Side-chain swaps in a minibinder against a prolyl oligopeptidase family protein

The target, a prolyl oligopeptidase family protein from Sphingomonadaceae: MTKIGAGGIALTGEEIAVETGDGIRLNAMLYRPSMAASGPRPAVILCPGGVGTGMFEIVEWLAGPLRDAGFVALTMNWRSGLPDHDPDDVSAGIDWLRAQPGVDGSRIGVMGMSRGGNAALRATARDQRLKACVTFGAVTDLLQQAQGVKDYAPGRYRMFLDWLGSPEENADRYRAVSAITEAAKIRQPLLLVHGQHDMHSPPEQSLWMNEAVRAGGNGESRVEIVPMMCHYGDVIPNHFGFDRLRSIIIPFLIERL

The starting binder, three helices in 63 residues: MKTFEELRKEFLSALDEQAEKLIKEHPEKKEKILKLKEAMGKALDADIFDIKKINEAIKEFIK

Here is the predicted structure of the unmutated complex.
């Protein structure tokens, strides 16, 4: 039975919960291929953006198609509105997937969007069981982003203040939760996808991240800046914009997992 | 590094360009395309990112 998520988005997976090692229940959707392939299947954890503890319905455009391409897909919300434990939640998702029948635990990748992109990158830096990472519209240097919006977008600056405190008094916390701080630890294949016209997380967030990852010695890192695309896909959103993103992301995951 | 004003100008220009292209390809959807273009422009001008309004506009477009 199809479930309807926030914004009326139909969710085509199975509703499940992922329990963390410290007993926290994470809301999740599981997408299993309908036809058994020979042997266990590779898997992808999809990390959402959005508000609060996350909005995993915003990655439905990829979760269903990944299932149809023969992956086990797991979308998963966060324990908290705060990003501090986002990598731990991804690791709990890995633990959960490795316990599932039909999953090849040696072929798990991660995809992340916006905040989820930051989380996917941090998890990839910390958990070598992740074999490939792809992001769309990631936020990677939260300190720079908070400082950059202060004068031109006071409402967005206030959201950073409520979220992480003032950047002047809390710079170490901003750095500690920013993926770019851990760039040198990422050794896996990495694809950073970004809309050319992303005003919520400028394309520089992915460009700087890629530069930092490559400077740490990872030649398997690259960026795809997509024209006529913003934080939400096409600058005028439509179903065809997600086709462009799928045509970039799914082949990468097939090749690397 | 581009200023906010430069980025905003580029985004609004991209909205115009894509709307014209979509209307040519789908003339029967002209009214819905223009409505979505307006919603995206307003969401950019908002002091606070308003993902709920953007999602509502997308939902109307795909009907």
């Amino acid at each position: 039975m199809t479930k309807i998520g926030a914004g009326g988005i139909a969710l085509t997976g199975e509703e499940i919960a992922v329990e963390t090692g410290d007993g926290i229940r994470l809301n999740a959707m599981l997408y299993r291929p309908s036809m058994a392939a020979s042997g266990p299947r590779p898997a992808v954890i999809l990390c959402p953006g959005g508000v609060g503890t996350g909005m995993f319905e915003i990655v439905e455009w990829l979760a269903g198609p990944l299932r149809d391409a023969g992956f086990v897909a797991l979308t998963m919300n966060w324990r908290s509105g705060l990003p501090d434990h986002d990598p731990d939640d991804v690791s709990a998702g890995i633990d959960w997937l490795r316990a599932q029948p039909g999953v090849d635990g040696s072929r798990i990748g991660v995809m992340g969007m916006s905040r989820g992109g930051n989380a996917a990158l941090r998890a990839t830096a910390r958990d070598q069981r992740l074999k490939a990472c792809v992001t769309f519209g990631a936020v990677t240097d939260l300190l720079q982003q908070a400082q950059g919006v202060k004068d031109y977008a006071p409402g967005r600056y206030r959201m950073f203040l409520d979220w992480l405190g003032s950047p002047e008094e809390n710079a170490d916390r901003y750095r500690a939760v920013s993926a770019i701080t851990e760039a040198a630890k990422i050794r896996q294949p990495l694809l950073l996808v970004h809309g050319q016209h992303d005003m919520h997380s400028p394309p520089e967030q992915s460009l700087w991240m890629n530069e930092a990852v490559r400077a740490g010695g990872n030649g398997e890192s690259r960026v795809e800046i997509v024209p006529m695309m913003c934080h939400y896909g096409d600058v005028i959103p439509n179903h065809f914009g997600f086709d462009r993103l799928r045509s970039i992301i799914i082949p990468f995951l097939i090749e690397r997992l | 590094m581009k200023t906010f004003e430069e980025l905003r100008k580029e985004f609004l220009s991209a909205l115009d360009e894509q709307a014209e292209k979509l209307i040519k390809e789908h003339p029967e959807k002209k009214e819905k395309i223009l409505k979505l273009k307006e919603a995206m422009g307003k969401a950019l001008d908002a002091d606070i990112f308003d993902i709920k309004k953007i999602n509502e506009a997308i939902k109307e477009f795909i009907k």

The site lay mostly on target loops. Binder helix 1 ran across the target's His197, Met199, Met228, Val235 and Ile236, while helices 2 and 3 met target Pro237 and nearby residues. The loop between those two helices reached the target's Pro154, Gly155 and His200. All structures and binding effects were computed with a model, not measured.

1. Binder Leu44 to Tyr was paired with Ile62 to Leu. Leu44, in helix 2, had rested on target Met199, and Ile62, in helix 3, had grazed target His239. The pair was flagged for a predicted affinity gain and became the running best. Tyr44 kept the methionine contact and hydrogen-bonded to target His200, while Leu62 met target Asn238. Tyrosine offers both a ring and a hydroxyl, which may have suited this partly polar patch, though either swap could have contributed.

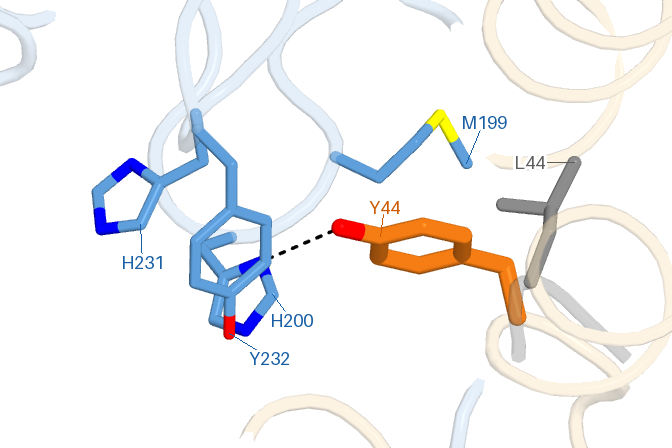
Binder Leu44 to Tyr, with the old side chain gray, the new one orange, and target residues including Met199 and His200 blue. The close-ups each come from a single predicted structure, whose polar contacts are dashed; the description keeps to bonds found in a majority of the models.

2. Binder Phe4 to Trp and Phe11 to Ala both fell in helix 1. Phe4 had touched the target's Tyr152, Ala153 and Met199, and Phe11 its His197, Met199 and Val235. The variant was predicted to bind about as strongly as the running best and was not kept. Trp4 spread onto target Val149 and Pro202 and hydrogen-bonded to the backbone of target Gly148, whereas Ala11 lost target Val235. A gain from the larger ring may have offset the lost packing.

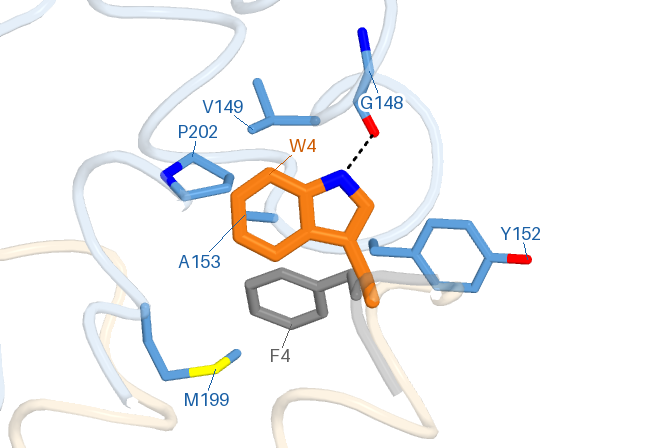
Binder Phe4 to Trp among target Gly148, Val149, Tyr152, Met199 and Pro202.

3. Binder Leu7 to Arg replaced a helix 1 residue that had only brushed target Met199 and Pro202. Given this swap, the binder was expected to bind better, and it became the running best. Arg7 lay against target Met199 and formed a salt bridge with target Glu204. The pose shifted, and binder Tyr44 lost target His200. The gain probably came from a long, positive side chain pairing with an acid that leucine could not use.

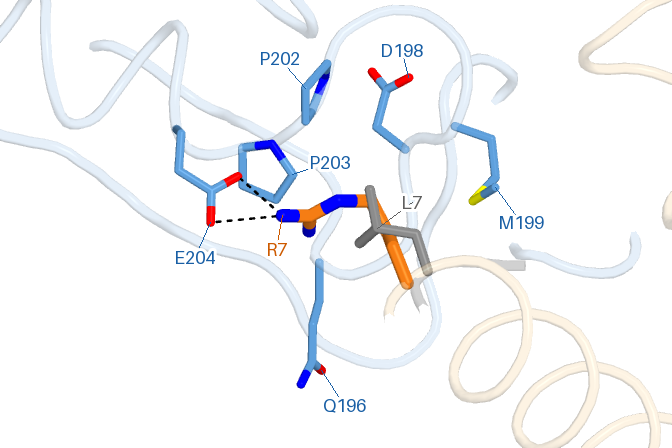
Binder Leu7 to Arg beside target Met199, Pro202 and Glu204.

4. Binder Arg8 to Met came with Glu17 to Ser, both in helix 1. Arg8 had skimmed target Met199, and Glu17 had leaned on target Met228. The prediction flagged little change in affinity, so the running best stood. Met8 settled onto target Met199, while Ser17 nearly let go of target Met228, perhaps trading one modest contact for another.

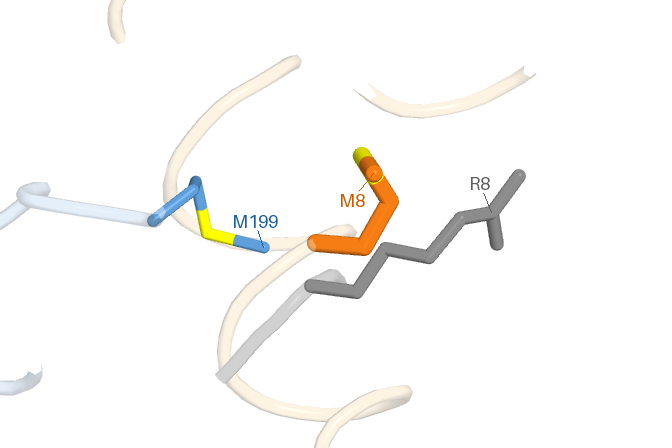
Binder Arg8 to Met next to target Met199.

5. Binder Glu17 to Val was combined with Ala46 to Phe. Glu17 had contacted target Met228, and Ala46, in the loop after helix 2, had just reached target Met159. Computed binding roughly matched the running best, and neither swap was kept. Val17 held target Met228 and Phe46 found target Tyr152, but binder Asp45 lost a hydrogen bond to the backbone of target Arg156. Losses around the loop may have cancelled the new aromatic contact.

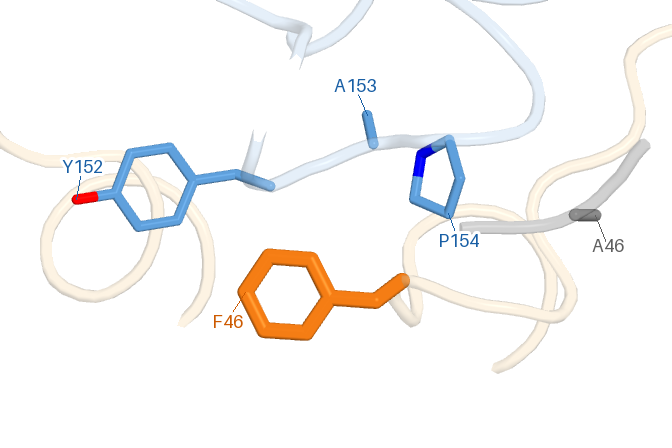
Binder Ala46 to Phe near target Tyr152, Ala153 and Pro154, with the old binder overlaid on the new pose.

6. Binder Ala19 to Leu accompanied Ile51 to Lys. Ala19, in helix 1, had grazed target Ile236, and Ile51, in helix 3, had nestled against the target's Met55 and Ile58. With these swaps, the binder was expected to bind far worse, and both were dropped. The variant could not be placed reliably, so no contacts explained the loss. A charge in a nonpolar spot, or crowding by the leucine, remained possible causes.

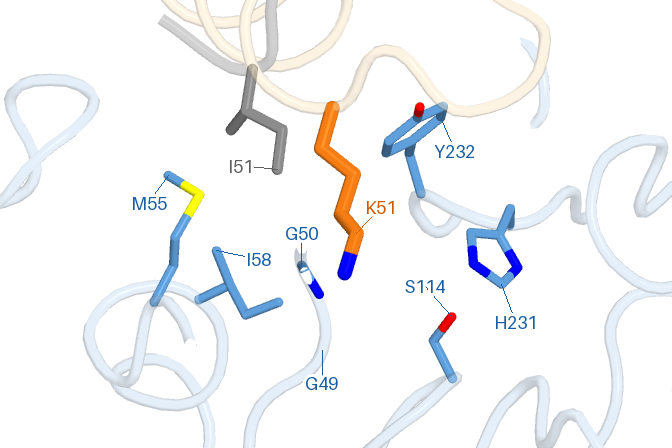
Binder Ile51 to Lys, overlaid on the earlier pose, near target Met55, Ile58 and Tyr232.

7. Binder Ile48 to Val shortened a loop residue that had touched target Val51 and Met159. It was flagged as about neutral for predicted affinity and was not kept. Val48 made no lasting contact, but in the shifted pose binder Tyr44 regained its hydrogen bond to target His200. The isoleucine's packing therefore seemed minor or replaceable.

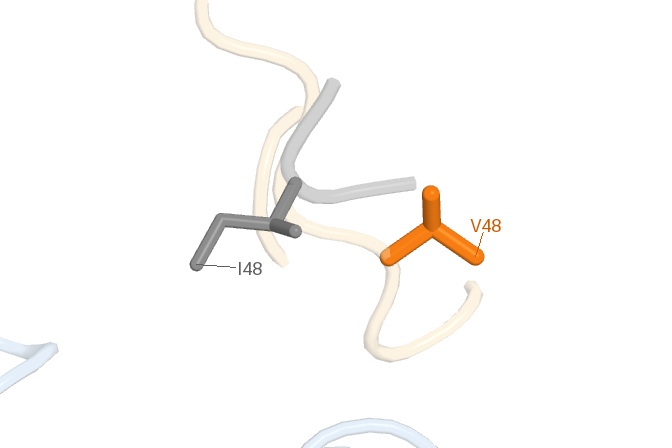
Binder Ile48 to Val, with the old binder overlaid on the new pose and no target residue near enough to draw.

8. Binder Glu5 to Leu was made with Phe49 to Val. Glu5, in helix 1, had no stable target partner, and Phe49, in the loop, had lain on target Val51. The variant was modelled as binding less strongly than the running best and was set aside. Leu5 found no stable partner either, and Val49 met target His200 and Tyr232. As the pose moved, binder Tyr44 and Asp45 lost target Ala153. Removing the ring plausibly unsettled the loop, though that swap was not isolated.

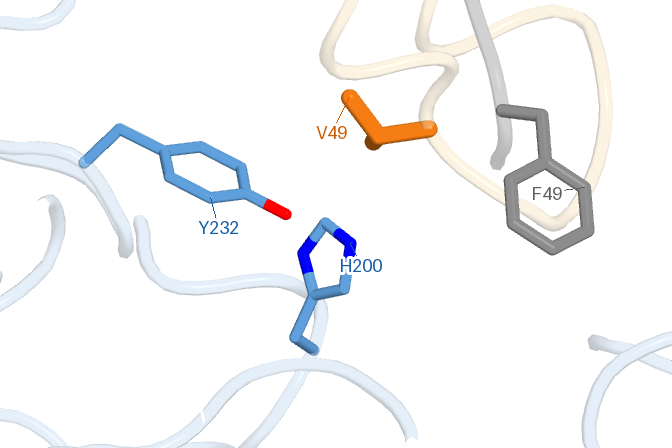
Binder Phe49 to Val beside target His200 and Tyr232, with the old binder overlaid on the new pose.

9. Binder Glu5 to Leu was tried with Leu15 to Met. Glu5 had lacked a steady contact, while Leu15, in helix 1, had covered target Val235 and Ile236. Given both swaps, the binder was expected to bind better, and it became the running best. Met15 covered the same pair, Leu5 brushed target Tyr152, and a shift in pose brought binder Met1 onto target Pro202 and binder Thr3 onto target Tyr152. Flexible methionine may have let the helix settle, but the credit belonged to the pair.

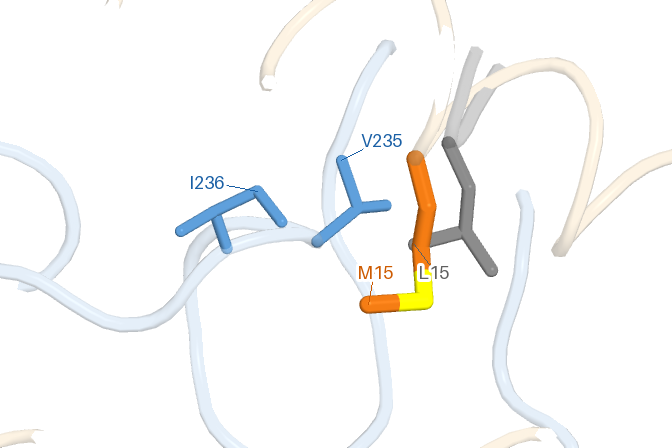
Binder Leu15 to Met against target Val235 and Ile236.

10. Binder Phe4 to Ile went with Ile58 to Tyr. Phe4 had rested on target Ala153 and Met199, and binder Ile58, in helix 3, on target Tyr232 and Pro237. The pair was flagged for a large predicted affinity loss and discarded. Ile4 touched only target Tyr152. Tyr58 left target Tyr232 and hydrogen-bonded to the backbone of target Asn238 and His239. The new bonds apparently could not make up for lost packing.

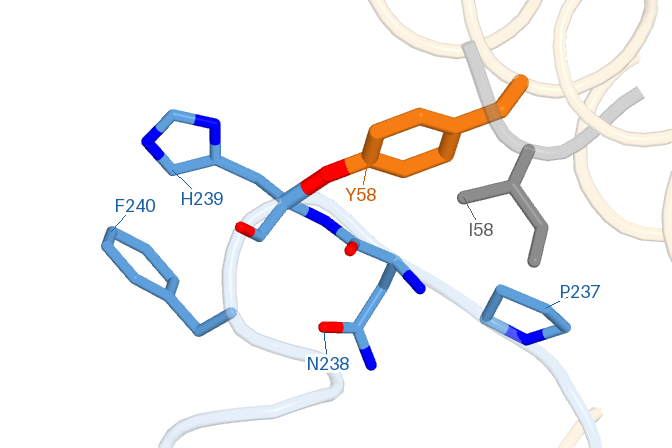
Binder Ile58 to Tyr near target Pro237, Asn238 and His239, with the old binder overlaid on the new pose.

11. Binder Tyr44 to Leu was tested alone. In the running best, Tyr44 had touched target Met199 and hydrogen-bonded to target His200. Binding was predicted to be weaker, so tyrosine stayed. Leu44 kept only the methionine contact, and the pose shifted. This suggested that tyrosine's reach to the histidine mattered, although that bond had not appeared in every pose.

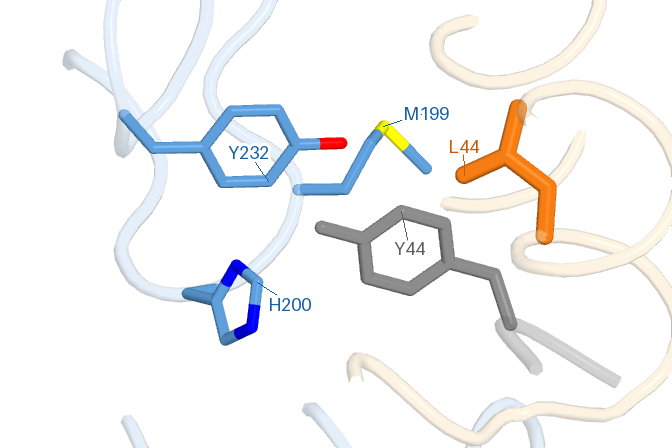
Binder Tyr44 to Leu beside target Met199, His200 and Tyr232.

12. Binder Thr3 to Val was joined by Arg7 to Tyr. Thr3, just before helix 1, had touched target Tyr152, and Arg7 had met target Pro202 and paired with target Glu204. So changed, the binder was expected to bind far worse, and the running best stood. Val3 scarcely reached its partner. Tyr7 lay on target Pro202 and Pro203 and hydrogen-bonded to the glutamate. A neutral bond was perhaps a poor substitute for the salt bridge, though Val3 may have shared the blame.

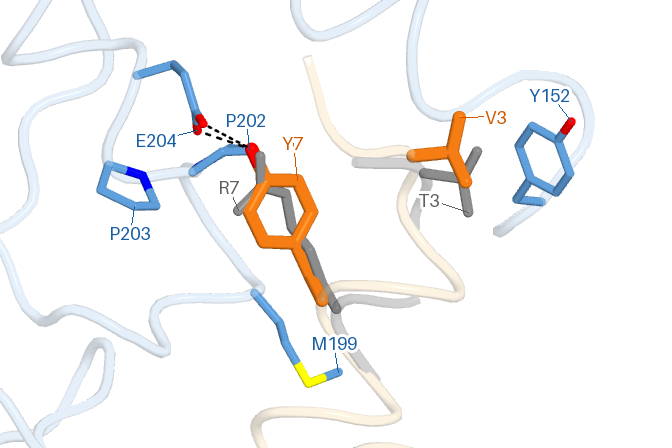
Binder Arg7 to Tyr and Thr3 to Val with target Tyr152, Pro202, Pro203 and Glu204.

13. Binder Arg8 to Phe came with Phe49 to Gly. Arg8 had lain on target Met199, and Phe49 by then spanned the target's Gly155, Arg156, Met159, Met199 and His200. The prediction flagged a large affinity loss, and neither swap was kept. Phe8 retained the methionine contact, but Gly49 held nothing steadily, and binder Ala46 lost its backbone hydrogen bond to target Gly155. Glycine probably removed packing and loosened the loop, though it was not tested alone.

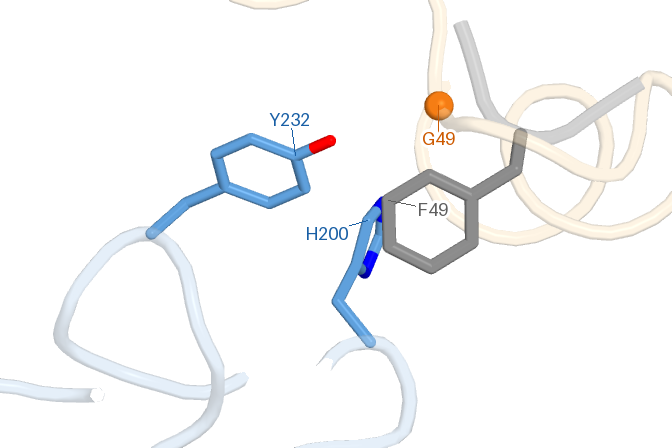
Binder Phe49 to Gly near target His200 and Tyr232, with the old binder overlaid on the new pose.

14. Binder Ala14 to Leu was paired with Leu62 to Met. Ala14, in helix 1, had sat among target His197, Met228 and Val235, and Leu62 against target Asn238. The variant was computed to bind far less strongly than the running best and was dropped. Both positions kept their partners and Met62 added target His239, but binder Phe11 lost target His197 and binder Met1 and Arg7 lost target Pro202. One possibility was that the bulkier Leu14 propped helix 1 away.

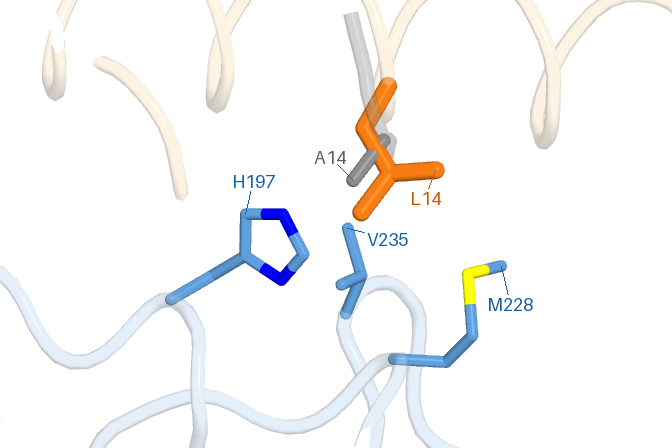
Binder Ala14 to Leu among target His197, Met228 and Val235.

15. Binder Phe4 to Val accompanied Arg7 to Asn. Phe4 had contacted target Ala153 and Met199, and Arg7 target Pro202 and Glu204. Given these swaps, the binder was expected to bind far worse, and both were rejected. In a shifted pose, Val4 touched target Tyr152 and Met199, while Asn7 only skimmed target Gln196 and His197. Losing the ring, the salt bridge or both likely weakened this end of helix 1.

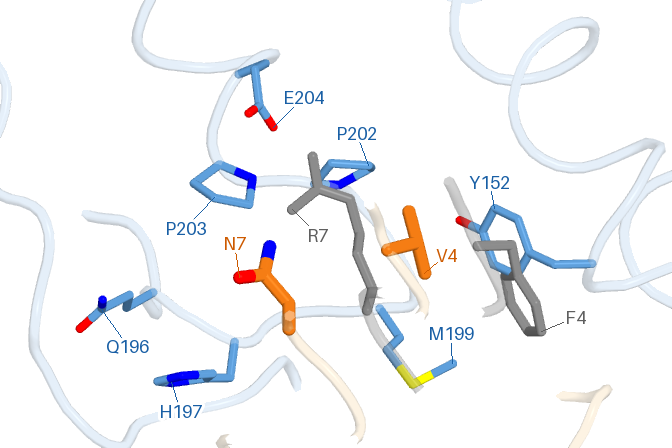
Binder Phe4 to Val and Arg7 to Asn with target Tyr152, Gln196, His197, Met199 and Glu204.

The best design overall came from trial 9 and was predicted to bind far better than the start. It carried Glu5 to Leu, Leu7 to Arg, Leu15 to Met, Leu44 to Tyr and Ile62 to Leu.

Its sequence: MKTFLERRKEFLSAMDEQAEKLIKEHPEKKEKILKLKEAMGKAYDADIFDIKKINEAIKEFLK

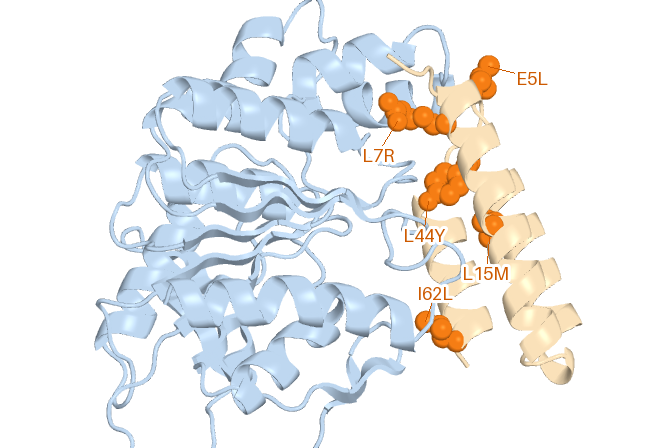
The final complex, with the target pale blue, the binder pale orange and the side chains changed from the start as orange spheres.

The predictions favored nonpolar packing around target Met199, Val235 and Ile236, supported by polar contacts. Single swaps backed a long positive side chain at binder position 7, facing target Glu204, and tyrosine at 44, facing target His200. Paired swaps suggested, less firmly, aromatic rings at binder positions 4 and 49, a small residue at 14, methionine at 15 together with leucine at 5, and isoleucine at 51 and 58. Binder positions 17 and 48 appeared tolerant. The predictions argued against removing the charge at 7, shrinking 4, 44 or 49, adding bulk at 14 or 58, and combining a lysine at 51 with a larger residue at 19.